# Editing a nanobody against a DUF930 protein

The target was a DUF930 domain-containing protein from Stappiaceae.

Target sequence: MRSNVDGVGHSRLQFCALEAMEQVGTYTQELRPDRLVPYALKTTVQNGLELYAPAGAVRSQGNWYELAYRCLLNEAGDRVMDFQFVLGPPVPENLWDDHGLAAVH

Starting nanobody, numbered sequentially rather than by an antibody scheme: QVQLQESGGGLVQPGGSLRLSCTASESLSSFYKMGWYRQISGKERELVARILVAIGFADYSDSVKGRFTITRDNTKNTVYLQMNSLKRGDTAVYYCNALKTLDGKSIDIWGQGTQVTVSS

Predicted structure:
């Protein structure tokens, strides 16, 4: 049973971001995702149990790539039930600082 | 070579409707984004509507929100723009665009454009 008091460490954004990095890393051998900003270029959108990141970014080996995804959660918001994504082009370096996209640490 | 074929433009009265179609020569799943841009005479080409093909998320310019709807039909390799409540300011050449990511680079593919004229 989901606890409202204990949800601090696991948000819907966190569950979906972890799923996104795992899915990208499984999909391609060329990327080793190590960080994701769901709202990098546009805010996320929540519609019921669906969370959309239409303009996120994923970091691999010091470079950021555009990433969009749809994440369907269970009612408790702690389990990903369905997931789709698409990788986009590299995020231009001149946008990194303004969008909180660190190359390292 | 990817090709985009637009259709559905024409002359319509204010308040009327048109549906634009854009058919790609390959599967829509090969594109990151597809959408519509327009060029109003004397102005720069501007985004109208865009869809993230894999996830079905649509985005619209503020000037068309609530009036235009972008949809896709993967079985026909076609993206549609339903344009309702048309205004004289919607008069433009409408271009279909598809964005493809190849070897870490973005490649834009453009149709030849279709004229939409809203006139009484």
């Amino acid at each position: 049973m989901r606890s409202n008091v204990d949800g601090v460490g696991h948000s819907r954004l966190q569950f979906c971001a972890l799923e996104a990095m795992e899915q990208v890393g499984t999909y391609t051998q060329e990327l080793r995702p190590d960080r994701l900003v769901p709202y990098a270029l546009k805010t996320t959108v929540q519609n019921g149990l669906e969370l959309y990141a239409p303009a996120g970014a994923v970091r691999s080996q010091g470079n950021w790539y555009e990433l969009a995804y749809r994440c369907l959660l269970n009612e408790a918001g702690d389990r990903v039930m369905d997931f789709q994504f698409v990788l986009g082009p590299p995020v231009p370096e001149n946008l990194w600082d303004d969008h909180g996209l660190a190359a390292v640490h | 070579q990817v090709q985009l074929q637009e259709s559905g433009g024409g002359l319509v009265q204010p308040g009327g409707s048109l549906r634009l179609s854009c058919t790609a020569s390959e599967s829509l799943s090969s594109f990151y984004k597809m959408g519509w841009y327009r060029q109003i005479s004397g102005k720069e080409r501007e985004l109208v509507a865009r869809i993230l093909v894999a996830i079905g998320f649509a985005d619209y310019s503020d000037s068309v929100k609530g009036r235009f709807t972008i949809t896709r039909d993967n079985t026909k390799n076609t993206v549609y723009l339903q344009m309702n409540s048309l205004k004289r300011g919607d008069t433009a050449v409408y271009y279909c665009n598809a964005l493809k990511t190849l070897d870490g680079k973005s490649i834009d593919i453009w149709g030849q454009g279709t004229q939409v004229t809203v006139s009484s």

All structures and binding outcomes here were computed, and none was measured.

## Mutant 1: Leu52Tyr/Ile55Val/Phe57Val

In the binder's CDR2, Leu52 touched target Pro54 and Ala68; Ile55 met target Ala68, Tyr69, Arg70 and Gln84; and Phe57 lay against target Val45, Tyr52 and Pro54. Carrying Leu52Tyr/Ile55Val/Phe57Val, the binder formed a far weaker predicted interaction than the starting design, which remained the template. No reliable pose emerged. Enlarging one side chain while shrinking its neighbours may have spoiled the fit.

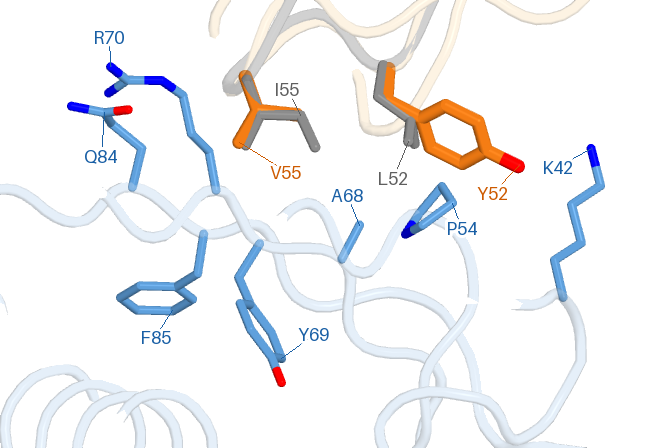
Ile55Val and Leu52Tyr on the template's pose, with old side chains gray, new ones orange, and target residues including Pro54, Ala68 and Arg70 blue. Throughout, dashed lines are the polar contacts of just the one model drawn; some don't hold up in repeat predictions, and the text doesn't count them.

## Mutant 2: Ile55Pro/Thr101Phe/Ser106Arg

Binder Ile55 rested on the target's strands, while Thr101 and Ser106 in CDR3 touched target Gly88 and Pro89, respectively. Following these edits, the modelled complex was far less stable, and its arrangement was uncertain. Proline may have distorted CDR2, although either bulky CDR3 replacement could also have interfered.

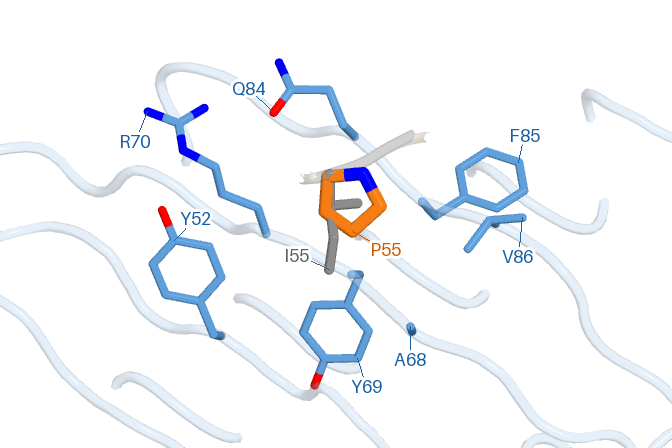
Ile55Pro on the template's pose, with target Ala68, Tyr69, Arg70 and Gln84.

## Mutant 3: Tyr32Lys/Val53Pro/Ser106Ala

Tyr32 in CDR1 hydrogen-bonded to target Glu66 and lay along target Val86 through Pro89. Binder Val53 had no steady partner, and Ser106 touched target Pro89. Were these edits adopted, the prediction indicated, the target would be held far more weakly. The binder could not be placed reliably, perhaps because it lost the tyrosine ring or because proline strained CDR2.

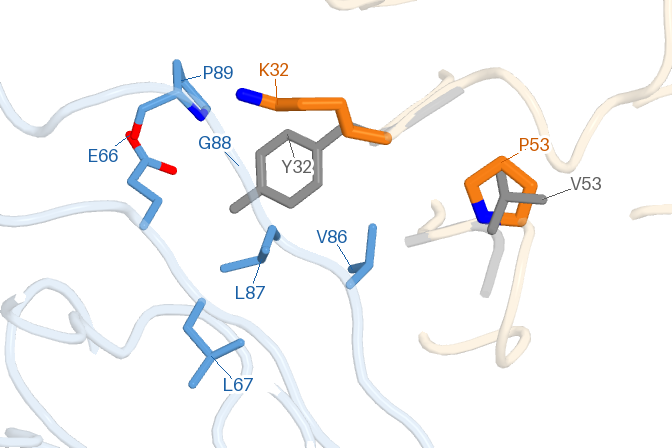
Tyr32Lys and Val53Pro on the template's pose, with target Glu66 and Val86 through Pro89.

## Mutant 4: Thr101Val

Thr101 in CDR3 sat against target Gly88. Carrying Thr101Val, the binder formed a stronger predicted interaction, and this mutant became the template. Val101 kept the Gly88 contact and also reached target Pro89. Valine resembles threonine in shape but has a methyl in place of the hydroxyl, which probably suited the nonpolar proline ring.

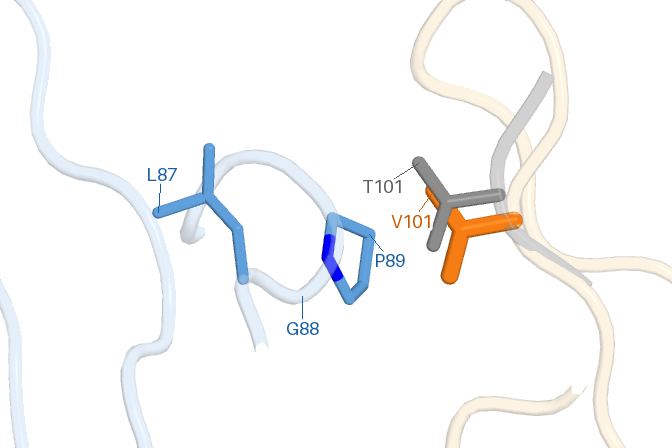
Thr101Val with target Leu87, Gly88 and Pro89.

## Mutant 5: Asp59Gly

Asp59 in CDR2 formed a salt bridge with target Lys42. Following Asp59Gly, the computed complex was far less stable and had no well-defined pose. Glycine cannot pair with lysine, so the missing charge was a likely cause, though added backbone flexibility may have contributed.

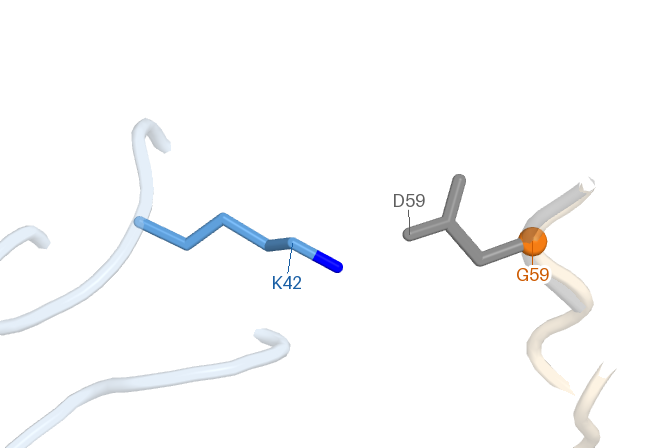
Asp59Gly on the template's pose, with target Lys42.

## Mutant 6: Tyr32Leu/Ile55Leu/Phe57Met

Binder Tyr32 bonded to target Glu66, Ile55 covered the strands around target Tyr69, and Phe57 met target Val45, Tyr52 and Pro54. With these edits adopted, the target was expected to be held far more weakly. No dependable contacts could be assigned. All the replacements were hydrophobic, suggesting that nonpolar character alone was insufficient somewhere among these positions.

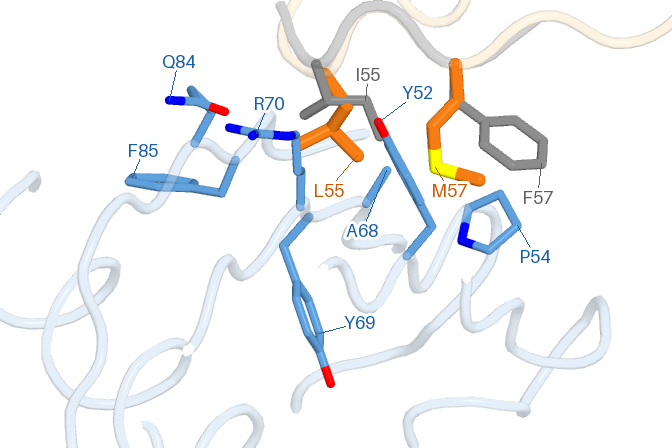
Ile55Leu and Phe57Met on the template's pose, with target Tyr52, Pro54 and Ala68 through Arg70.

## Mutant 7: Leu99Glu/Gly104Phe

In CDR3, Leu99 made no lasting target contact, and Gly104 only grazed target Pro89 and Pro90. Carrying Leu99Glu/Gly104Phe, the binder formed a far weaker predicted interaction than the template. Its placement was uncertain, so contacts offered no explanation.

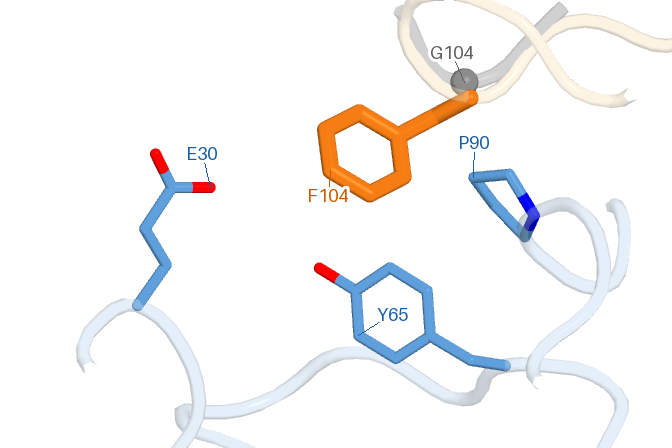
Gly104Phe on the template's pose, with target Glu30, Tyr65 and Pro90.

## Mutant 8: Leu52Ile/Ala54Lys

In CDR2, Leu52 touched target Pro54 and Ala68, and Ala54 touched target Val86. Following Leu52Ile/Ala54Lys, the modelled complex was more stable, and both edits entered the template. The new residues kept the same partners, leaving the gain unexplained by contacts. Isoleucine's branching or lysine's long aliphatic stem might have fitted better, but neither edit was tested alone.

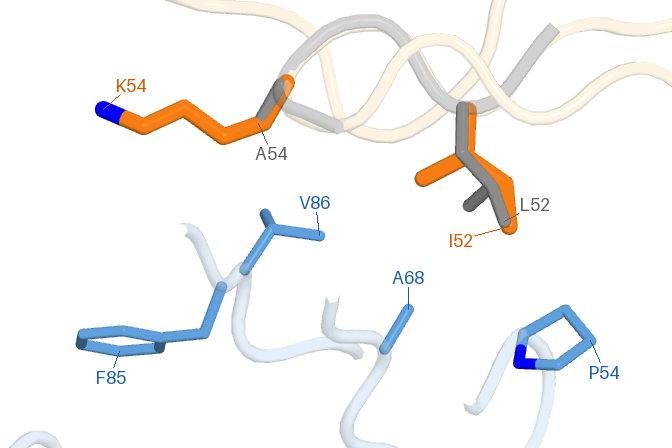
Leu52Ile and Ala54Lys with target Pro54, Ala68, Phe85 and Val86.

## Mutant 9: Tyr32Met

Binder Tyr32 bonded to target Glu66 and now lay against target Val86, Gly88 and Pro89. Were Tyr32Met adopted, the target would be held far more weakly, according to the prediction. No trustworthy pose was found. Methionine offers neither a hydroxyl nor a flat ring, and either loss could have mattered in this setting.

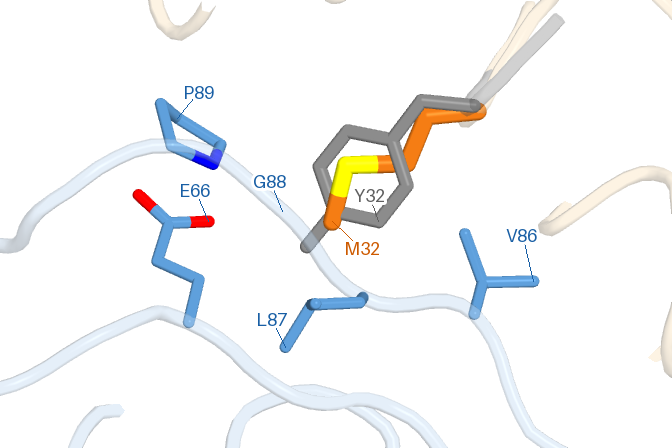
Tyr32Met with target Glu66 and Val86 through Pro89.

## Mutant 10: Ile55Arg

Binder Ile55 nestled against target Ala68, Tyr69, Arg70 and Gln84. Carrying Ile55Arg, the binder formed a far weaker computed interaction, with no settled position. A long, positive side chain probably suited this compact site poorly, particularly beside target Arg70.

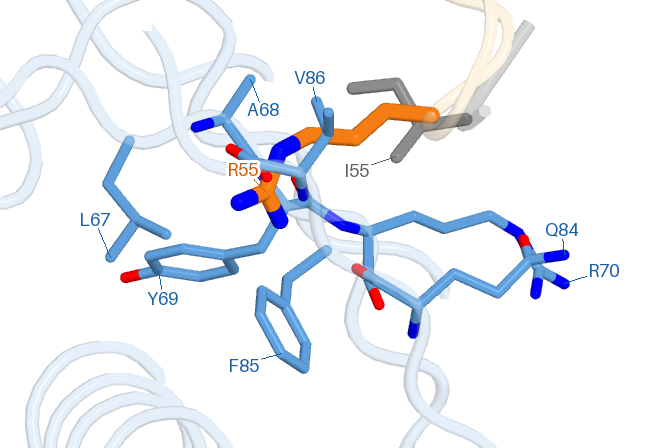
Ile55Arg on the template's pose, with target Ala68, Tyr69, Arg70 and Gln84.

## Mutant 11: Tyr32Lys/Phe57Thr

Binder Tyr32 engaged target Glu66 and the Val86 strand, while Phe57 covered target Val45, Tyr52 and Pro54. Following these edits, the predicted complex was far less stable, and its geometry was unresolved. Replacing both rings with polar side chains probably cost packing, though their shares could not be separated.

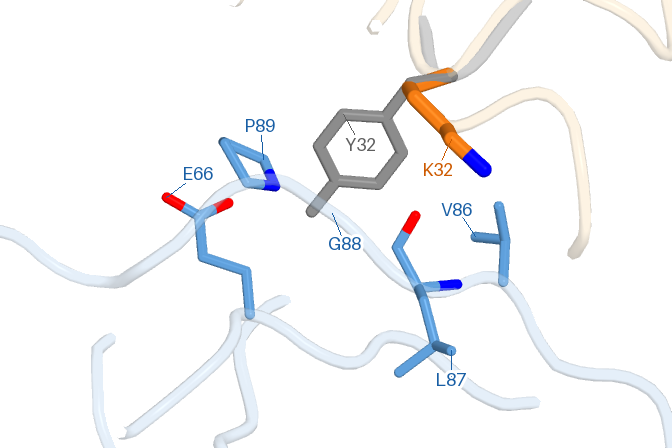
Tyr32Lys on the template's pose, with target Glu66 and Val86 through Pro89.

## Mutant 12: Phe57Met

Binder Phe57 rested on target Val45, Tyr52 and Pro54. With Phe57Met adopted, the target was predicted to be held more weakly. Met57 kept those partners, but binder Ile55 lost target Ala68, while binder Ser106 gained contact with target Pro89. Flexible methionine apparently filled this hydrophobic patch less well than a rigid ring.

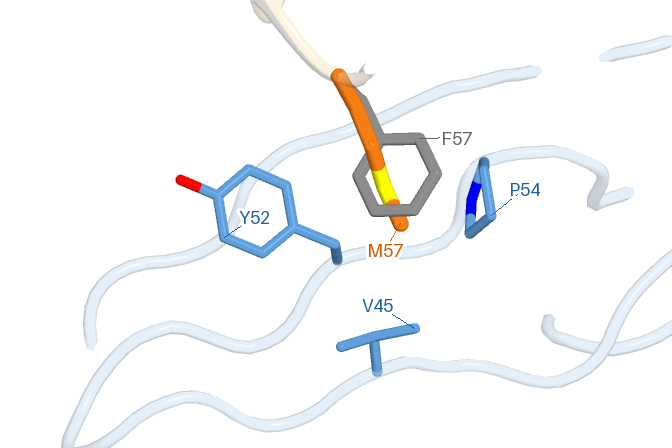
Phe57Met with target Val45, Tyr52 and Pro54.

## Mutant 13: Ile52Val/Ile55Asp/Asp59Asn

In CDR2, Ile52 touched target Pro54 and Ala68, Ile55 lay beside target Arg70, and Asp59 paired with target Lys42. Carrying these edits, the binder formed a far weaker modelled interaction and lacked a reliable pose. Reduced packing, the cost of burying an aspartate and loss of the salt bridge were all plausible causes.

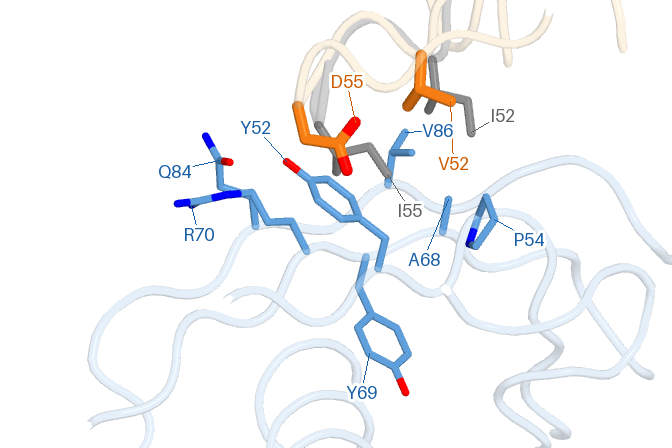
Ile55Asp and Ile52Val on the template's pose, with target Pro54, Ala68 and Arg70.

## Mutant 14: Leu99Glu/Asp103Asn/Gly104Phe

In CDR3, Leu99 and Asp103 had no steady target partners, and Gly104 merely brushed target Pro89 and Pro90. Following these edits, the computed complex was more stable, and the mutant became the template. Phe104 lay against target Glu30, Leu31, Tyr65 and Pro90, while binder Glu99 skimmed target Pro89 and Asn103 remained unengaged.

The added aromatic packing may have helped, yet Leu99Glu/Gly104Phe had fared far worse in mutant 7. Asp103Asn might have offset the negative charge introduced at position 99, but the template had also acquired Leu52Ile/Ala54Lys, so no single edit could be credited.

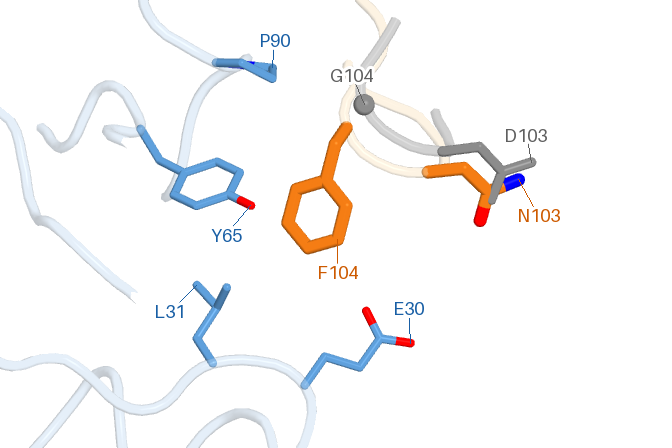
Gly104Phe and Asp103Asn with target Glu30, Leu31, Tyr65 and Pro90.

## Mutant 15: Lys33Tyr/Val53Pro

Lys33 in CDR1 lightly touched target Glu66, and Val53 in CDR2 had no consistent contact. Were these edits adopted, the predicted hold on the target would be far weaker. No clear pose remained to explain why. Val53Pro also appeared in mutant 3, making backbone strain a suspect, but it was never tested alone.

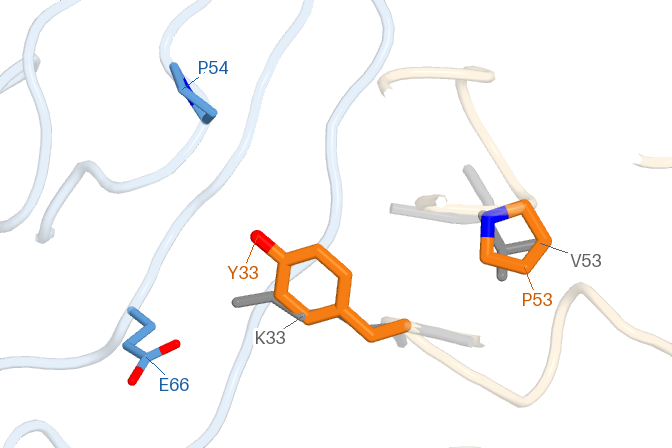
Lys33Tyr and Val53Pro on the template's pose, with target Pro54 and Glu66.

## Mutant 16: Tyr32Gly/Asp59Glu/Val101Ile

Binder Tyr32 bonded to target Glu66, Asp59 paired with target Lys42, and Val101 touched target Gly88 and Pro89. Following these edits, the modelled complex was less stable, and the template was kept.

Gly32 lost the hydrogen bond and scarcely reached target Val86, Glu59 preserved the salt bridge, and Ile101 retained only target Gly88. Binder Ile52 gained target Val86, and Phe104 exchanged target Pro90 for Leu87. The missing tyrosine probably contributed, although the setback was smaller than with Tyr32Met, perhaps because the remodelled CDR3 helped maintain the pose.

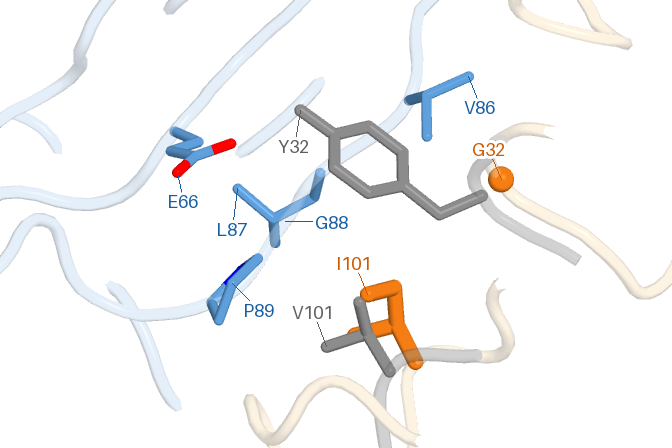
Tyr32Gly and Val101Ile with target Glu66 and Val86 through Pro89.

## The resulting design and what the target wanted

The best design was mutant 14, which carried Leu52Ile/Ala54Lys/Leu99Glu/Thr101Val/Asp103Asn/Gly104Phe. It was predicted to bind far better than the starting nanobody, with a confidently modelled interface.

Final sequence: QVQLQESGGGLVQPGGSLRLSCTASESLSSFYKMGWYRQISGKERELVARIIVKIGFADYSDSVKGRFTITRDNTKNTVYLQMNSLKRGDTAVYYCNAEKVLNFKSIDIWGQGTQVTVSS

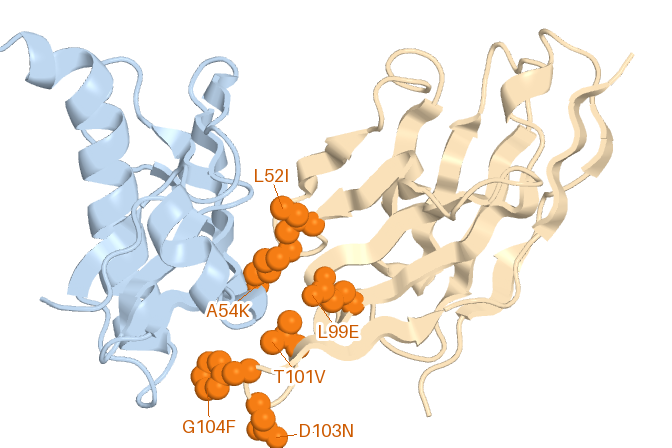
The whole final complex, with the target pale blue, the binder pale orange and side chains that differ from the start as orange spheres.

The predictions favored closely fitted packing across the target's strands, supported by polar pairing. In CDR1, this meant Tyr32, whose ring lay on the Val86 strand and which hydrogen-bonded to target Glu66. In CDR2, they favored branched, nonpolar Ile52 and Ile55 around target Ala68, Lys54 against target Val86, aromatic Phe57 on target Val45, Tyr52 and Pro54, and an acidic residue at 59 facing target Lys42. In CDR3, they favored small, nonpolar Val101 on target Gly88 and Pro89, with Ser106 also touching that proline. Binder Phe104 extended the interface toward target Leu31 and Tyr65, but was favored only in the final combination.

The predictions argued against methionine at binder positions 32 and 57, arginine at 55 and glycine at 59. Other replacements of Tyr32, Ile55 or Phe57, and prolines in CDR2, also appeared best avoided, although that evidence came only from combined edits.